Designing a minibinder against a DUF2019 protein

How can a small helical protein cover an exposed tryptophan and a nonpolar patch while accommodating the charged side chains beside them? That is the problem posed by this site on a DUF2019 domain-containing protein from Hyphomicrobiales. All structures and effects described here are computed, not measured.

Target sequence: MTKRTRYQDAATSELVALFETITTEQCDASWCWQASRYNRLFGQMVAICDELKSRAGDQRLALLPLLQSENVQVRLMAAIQLLALAPDQARSALESVVASGYMPQVADARGMLRALDEGTYVSQ

Starting binder, 65 residues: SYSPEETKRKLVEVYKELKEAFANLGKSEELLEKVVAWAFETYGGDEAAALAFLENFLENLREQQ

Predicted complex (target, then binder):
């Protein structure tokens, strides 16, 4: 059975740009409380990250600059993907999301930080 | 961690606290209903995860007062 190849032919830089576009759209969906739209975009983000993870050296490392994005949802999603690879930088980005005050991102980031502190999160 | 019965009890409690917090901030009950639906829909209907989200949401609202 052939795996889906939607992202296999894209350069890592192209996947990072798509990640940023998709997570920026997620931010808008979240501020309008559009859960179905948010969940579809979340699935696309996961598929991009699965492809990046499969590449030599775990190319999710290319998401590191997005921890400094102006967009709070971009920072949140990048931080979650980078927890296993760059835990200190990912945690700092989660803290910056909490400091932003933007809902629902603050609630998501607080939950992630609490899970990390309690040792209940399994990084992938 | 909470049993399913404890989780349901705590969901009732956090909803009441959110309703009071929303009223104090002049926010509509319609918006509260959207926030609650969001918590369940984006966490796959997992009651424990939705509870955690709503507790963190409430905490943030209180810190902004």
């Amino acid at each position: 059975m052939t795996k889906r190849t939607r992202y296999q032919d894209a350069a890592t830089s192209e996947l990072v740009a798509l990640f940023e576009t998709i997570t920026t759209e997620q931010c808008d969906a979240s501020w309008c409380w559009q859960a179905s739209r948010y969940n579809r975009l979340f699935g696309q983000m996961v598929a991009i990250c699965d492809e990046l993870k499969s590449r030599a050296g775990d190319q999710r490392l290319a998401l590191l600059p997005l921890l400094q994005s102006e967009n709070v949802q971009v920072r949140l999603m990048a931080a979650i993907q980078l927890l296993a690879l760059a835990p200190d930088q990912a945690r700092s980005a989660l803290e910056s999301v909490v400091a932003s005050g933007y809902m629902p991102q603050v609630a998501d980031a607080r939950g992630m930080l609490r899970a990390l502190d309690e040792g209940t999160y399994v990084s992938q | 961690s909470y049993s399913p019965e404890e989780t349901k009890r705590k969901l009732v409690e956090v909803y009441k606290e959110l309703k009071e917090a929303f009223a104090n901030l002049g926010k509509s009950e319609e918006l509260l209903e959207k926030v609650v639906a969001w918590a369940f829909e984006t966490y796959g209907g997992d009651e424990a995860a939705a509870l955690a989200f709503l507790e963190n949401f409430l905490e943030n609202l209180r810190e902004q007062q």

The binder meets the site with its second and third helices. Each mutant is built from, and compared with, the reference: the best design so far, initially the starting binder. Residues belong to the binder unless marked as the target's.

1. In helix 3, Phe53 rests on target Pro104, Ala107 and Asp108, and Glu63 forms a salt bridge with target Arg110. How does Phe53Val + Glu63Trp change affinity? Prediction: it probably lowers it greatly. No reliable bound arrangement emerges. Lost packing, lost charge or both could be responsible.

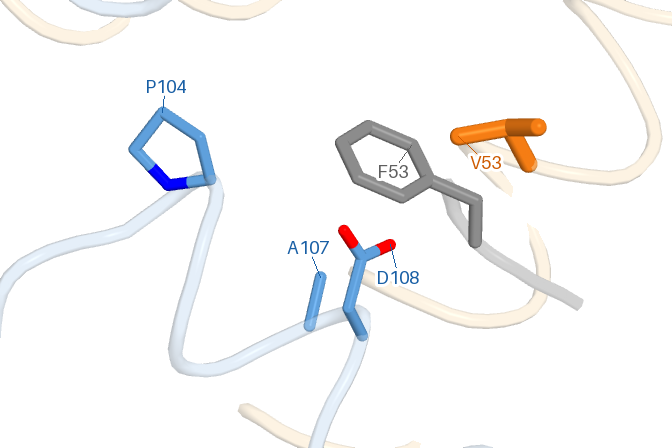
Phe53Val beside target Pro104, Ala107 and Asp108, with the old side chain gray, the new one orange and target residues blue. These views use one predicted model apiece and draw its polar contacts as dashes; the text goes by what most predictions agree on, which may be fewer bonds.

2. Leu31, in helix 2, lies against target Trp33, while Glu63 pairs with target Arg110. Is Leu31Gln + Glu63Leu stronger or weaker than the reference? Prediction: weaker. Gln31 has no lasting contact and Leu63 only grazes the arginine. Either a polar group by the ring or an uncharged one by the arginine could explain this.

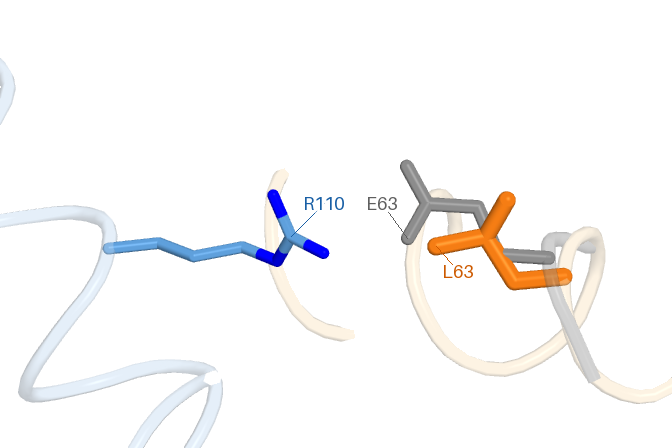
Glu63Leu beside target Arg110.

3. Arg62, in helix 3, has no steady contact with the target. Does Arg62Ile weaken binding? Prediction: no, it is about equivalent. Isoleucine also stays clear of the target, which likely explains the tolerance.

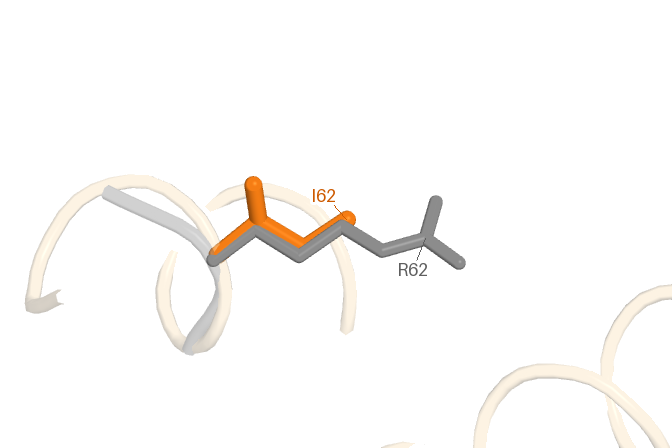
Arg62Ile, with no target residue close enough to draw.

4. Asn56, in helix 3, sits against target Ala107 and Arg110 and hydrogen-bonds to target Arg114. What does Asn56Tyr do to affinity? Prediction: it probably lowers it greatly. Tyr56 touches only target Arg110, and Glu59 loses its salt bridge to target Arg114. The ring seems too bulky here and may displace its neighbours.

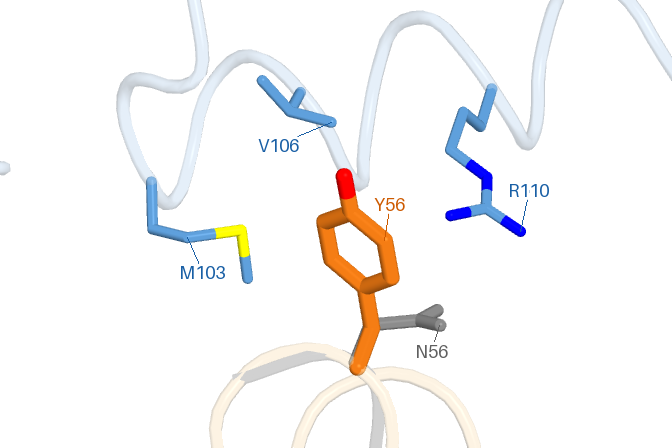
Asn56Tyr with target Met103, Val106 and Arg110, the old binder laid onto the new pose.

5. Tyr43, in helix 2, hydrogen-bonds to target Asp108. Is Tyr43Leu the stronger binder or the weaker? Prediction: much weaker. The model cannot place it with confidence. Leucine offers no hydrogen-bond donor, so it may leave the carboxylate without a partner.

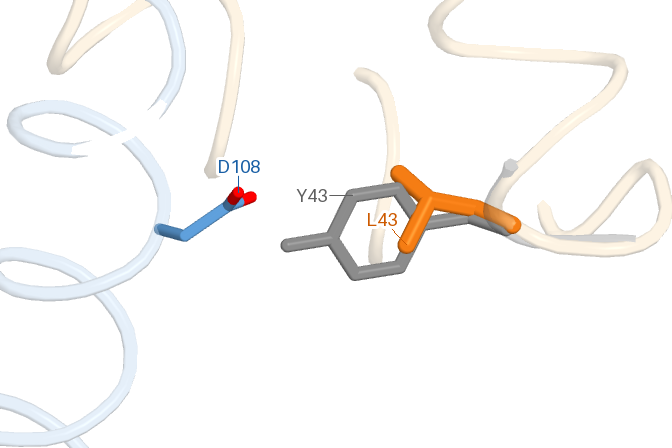
Tyr43Leu beside target Asp108, the mutant laid onto the earlier pose.

6. Val35, in helix 2, touches target Trp33. Does Val35Ala make a weaker binder? Prediction: yes, far weaker. Alanine still reaches the ring, but Thr42 leaves target Tyr38, Phe53 shifts from target Asp108 to Met103, and Asn56 loses its hydrogen bond. Valine's bulk may help seat the whole binder.

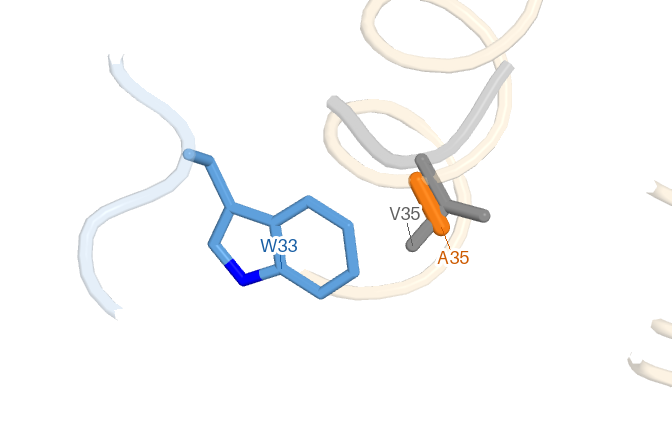
Val35Ala beside target Trp33.

7. Tyr43 and Glu63 engage target Asp108 and Arg110, respectively. How does Tyr43His + Glu63Asp affect affinity? Prediction: it probably leaves it unchanged. His43 only brushes its partner, while Asp63 keeps the salt bridge. Preserving polarity and charge appears sufficient in this pair.

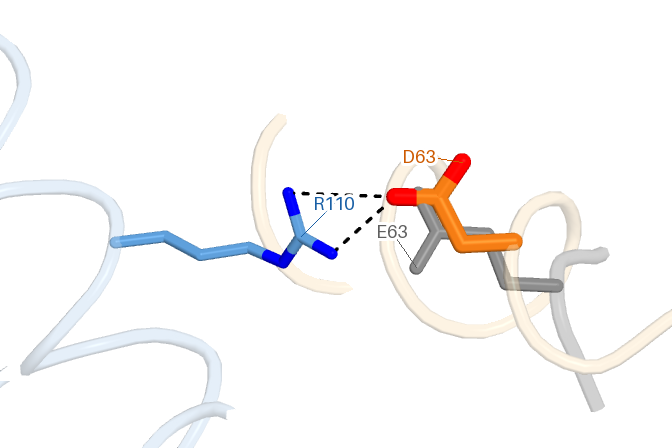
Glu63Asp beside target Arg110.

8. Val35 contacts target Trp33, and Asn56 contacts target Ala107, Arg110 and Arg114. Which describes Val35Ala + Asn56Arg, stronger or weaker? Prediction: much weaker. No dependable complex forms in the model. Arg56 would bring positive charge toward the target's arginines, but Val35Ala is already damaging alone, so the arginine's share is unknown.

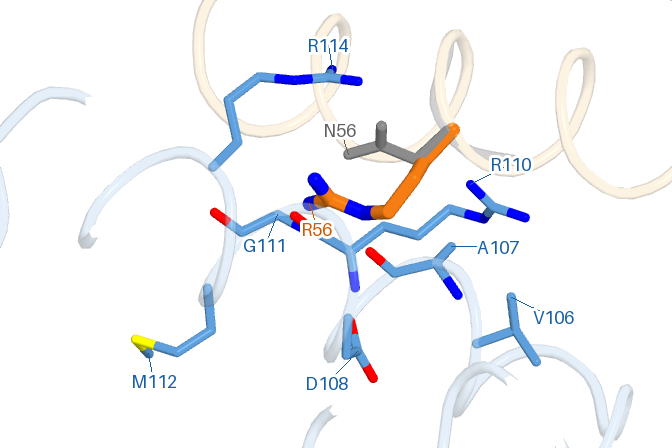
Asn56Arg near target Ala107, Arg110 and Arg114, the mutant laid onto the earlier pose.

9. Tyr43 and Asn56 hydrogen-bond to target Asp108 and Arg114, respectively. Is Tyr43Ile + Asn56Ile a weaker binder? Prediction: yes, by a wide margin. Its placement is uncertain. Neither new side chain can hydrogen-bond, and Ile43 may repeat leucine's problem, though the substitutions cannot be separated.

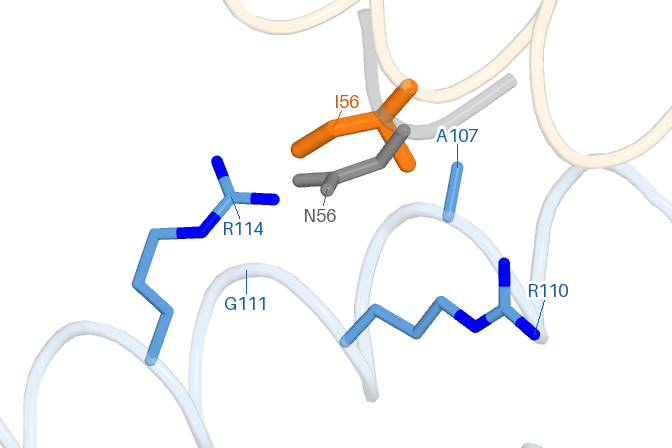
Asn56Ile near target Ala107, Arg110, Gly111 and Arg114.

10. Tyr43 offers a neutral hydroxyl to target Asp108. How does Tyr43Lys change affinity? Prediction: it probably raises it. Lys43 forms a salt bridge with the aspartate, likely a better match than the neutral hydrogen bond. Trp38 also trades target Pro104 for Ala29, and Leu61 reaches target Met103. This mutant becomes the reference.

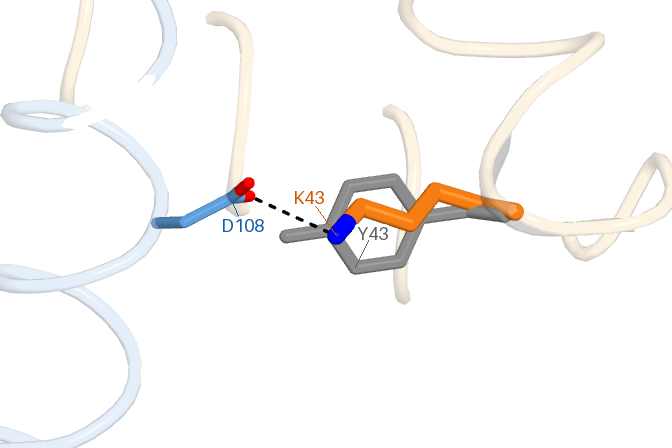
Tyr43Lys beside target Asp108.

11. Lys16, in helix 1, makes no lasting target contact. Is Lys16Glu stronger or weaker than the reference? Prediction: neither. Glu16 also lies off the interface, apparently too distant for the charge reversal to matter.

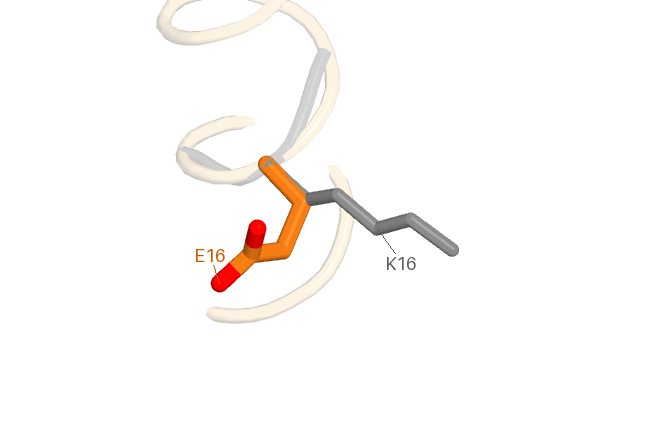
Lys16Glu, with no target residue within drawing range.

12. In helix 3, Asn60 lies on target Met103 and Val106, while Arg62 has no stable partner on the target. Does Asn60Glu + Arg62Ile weaken binding? Prediction: no, it strengthens it. Glu60 keeps that packing and adds a salt bridge to target Arg110, and Gln64 hydrogen-bonds to the backbone of target Gly101. Ile62 stays off the interface and was neutral alone, so Glu60 is the likely cause. Both substitutions join Lys43 in the reference.

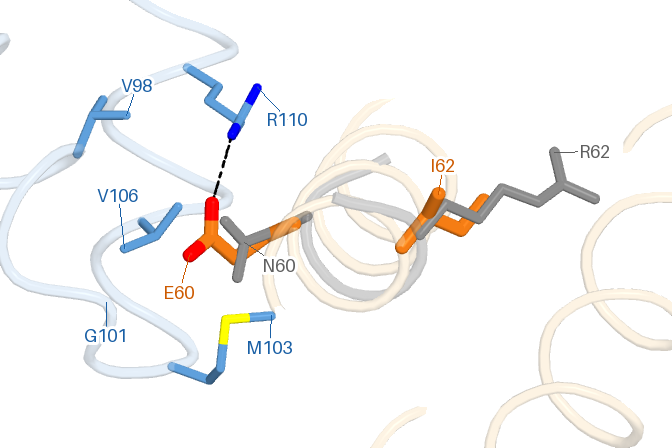
Asn60Glu + Arg62Ile with target Met103, Val106 and Arg110.

13. Phe53 covers target Pro104, Ala107 and Asp108, and Glu60 contacts target Met103, Val106 and Arg110. What does Phe53Leu + Glu60Ile do to affinity? Prediction: it probably lowers it. Leu53 makes only glancing contact. Ile60 keeps the packing and adds target Ala107, but has no salt bridge, and Lys43 loses its own. The added nonpolar contact apparently cannot compensate.

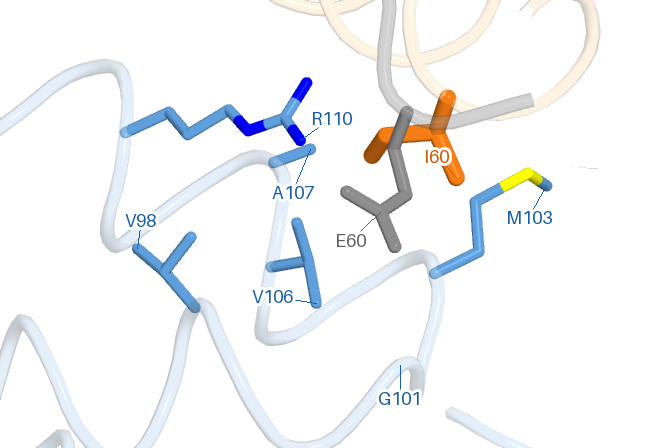
Glu60Ile with target Met103, Val106, Ala107 and Arg110.

14. Phe53 and Asn56 flank target Ala107, reaching target Pro104 and Arg114, respectively. Is Phe53Leu + Asn56Ala stronger or weaker? Prediction: much weaker. Leu53 misses the proline, Ala56 retains only target Ala107, and Gln64 loses its hydrogen bond. Shrinking both side chains probably leaves this patch underfilled.

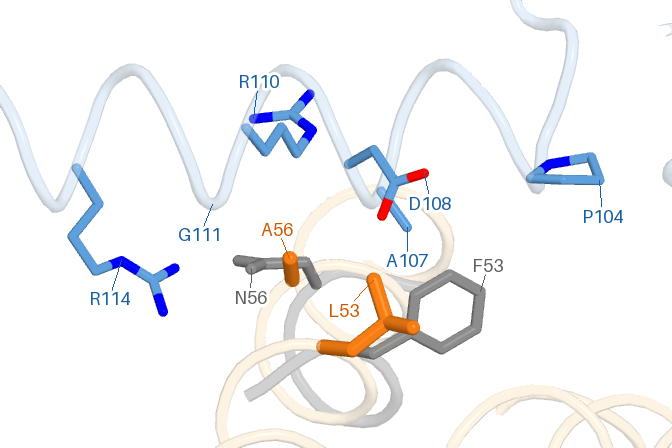
Phe53Leu + Asn56Ala with target Pro104, Ala107, Asp108, Arg110 and Arg114.

15. Leu31 rests on target Trp33, and Phe53 on target Pro104, Ala107 and Asp108. Does Leu31Val + Phe53Lys bind more weakly? Prediction: yes, far more weakly. Val31 falls short of the ring, and Lys53 merely skims target Ala107, forming no salt bridge with the nearby aspartate. Lost nonpolar packing at either position may be responsible.

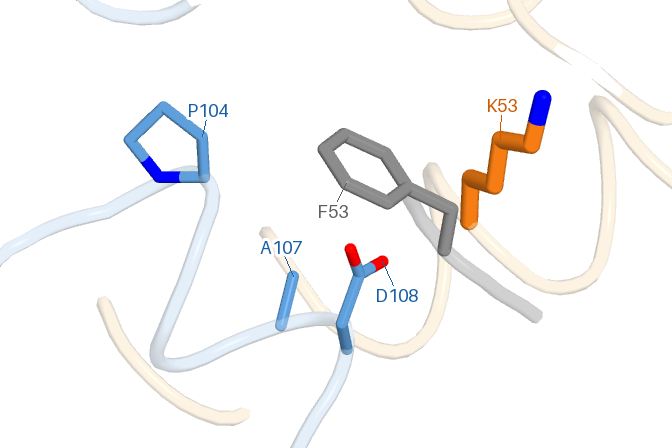
Phe53Lys beside target Pro104, Ala107 and Asp108.

16. Leu61, in helix 3, has no consistent target contact in the current reference. How does Leu61Ala change affinity? Prediction: probably very little. Ala61 just brushes target Met103, suggesting a peripheral position. The reference stands.

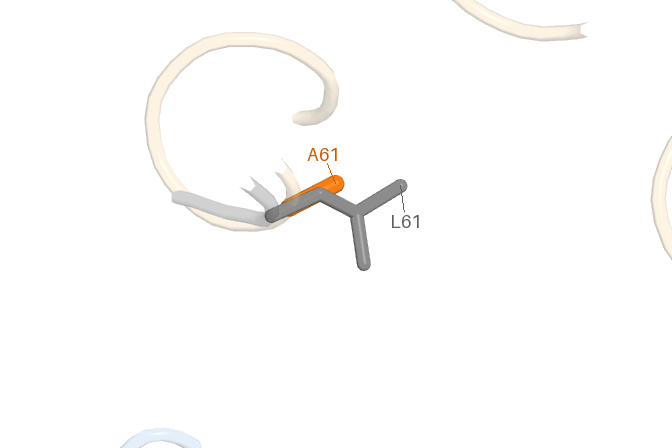
Leu61Ala, with no target residue near enough to show.

17. Trp38, in helix 2, spreads over target Ala29, Ser30, Trp33, Gln34, Ala35, Tyr38 and Pro104, and Asn56 hydrogen-bonds to target Arg114. Is Trp38Tyr + Asn56Asp stronger or weaker? Prediction: neither. The smaller ring gives up target Ala29, Gln34 and Pro104, and Leu31 leaves target Trp33. Asp56 forms a salt bridge with target Arg114 as Glu59 loses that pairing. Gains and losses may cancel, or both substitutions may be mild.

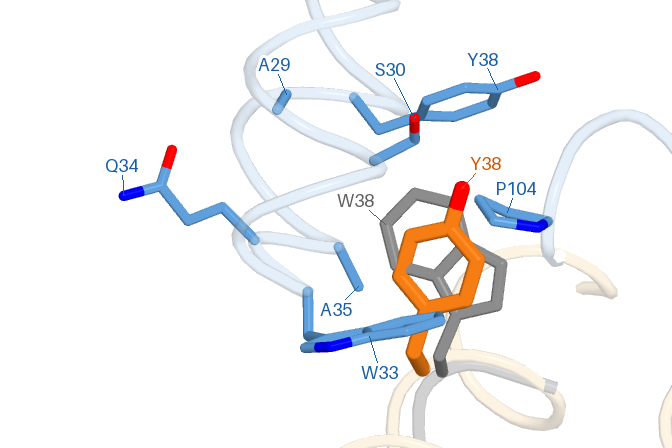
Trp38Tyr among target Ser30, Trp33, Ala35 and Tyr38.

18. Phe53 contacts target Pro104, Ala107 and Asp108, while Gln64, near the end of helix 3, hydrogen-bonds to the backbone of target Gly101. Does Phe53Leu + Gln64Glu weaken binding? Prediction: yes, greatly. Leu53 keeps only target Ala107, and Glu64, lacking the amide donor, hardly reaches the glycine. Every mutant carrying Leu53 fares poorly, which implicates it, although it is never tested alone.

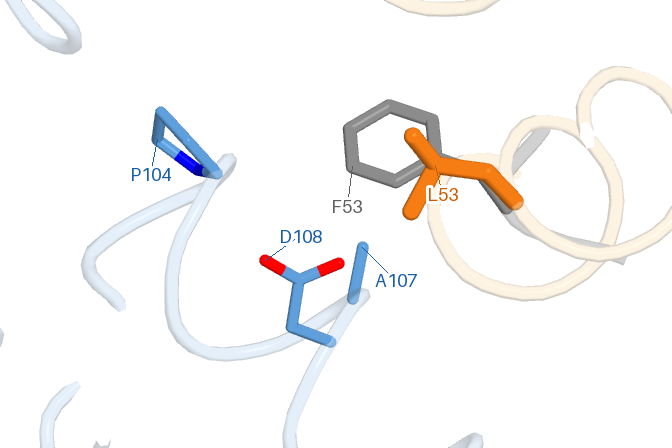
Phe53Leu beside target Pro104, Ala107 and Asp108.

19. Trp38 covers the surface around target Trp33, and Phe57, in helix 3, touches target Trp33 and Met103. How does Trp38Thr + Phe57Glu change affinity? Prediction: it probably lowers it greatly. The model finds no convincing way to dock it. Replacing both rings with smaller polar groups likely strips the nonpolar centre of the interface.

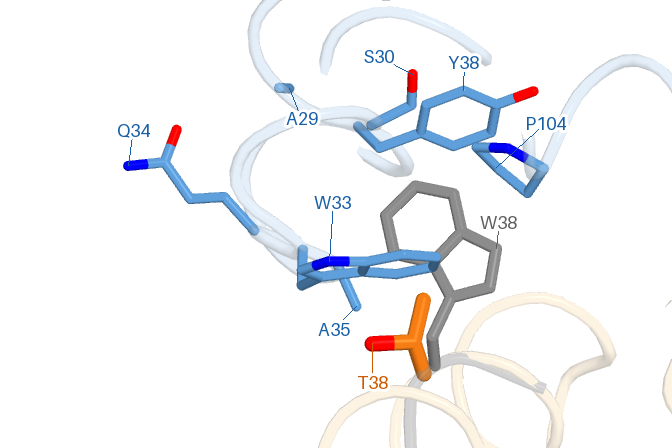
Trp38Thr near target Trp33, Ala35, Tyr38 and Pro104, the mutant laid onto the earlier pose.

The best design is mutant 12, carrying Tyr43Lys + Asn60Glu + Arg62Ile. It is predicted to bind far better than the starting binder, with a confidently modelled interface.

Final sequence: SYSPEETKRKLVEVYKELKEAFANLGKSEELLEKVVAWAFETKGGDEAAALAFLENFLEELIEQQ

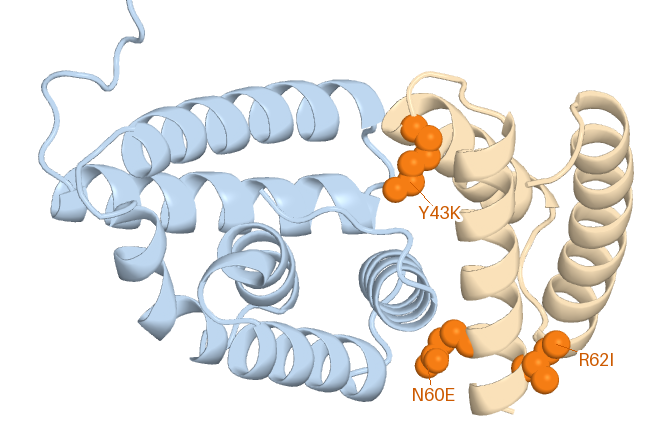
The final complex, with the target pale blue, the binder pale orange and the substituted side chains as orange spheres.

The predictions favor a nonpolar centre bordered by complementary charges. Around target Trp33, they favor Leu31, Val35, Phe57 and an aromatic ring at binder position 38, while Phe53 covers target Pro104 and Ala107. Of these, only Val35 is tested alone. Target Asp108 is best matched by Lys43. Target Arg110 and Arg114 suit acidic side chains at positions 59, 60 and 63, with a compact asparagine or aspartate at 56, and Gln64 supplies a hydrogen bond to the target backbone. Positions 16, 61 and 62 tolerate the substitutions tried. The predictions argue against aliphatic residues at 43, a bulky ring at 56, shrinking Val35 or Phe53, and removing the acids that face the target's arginines.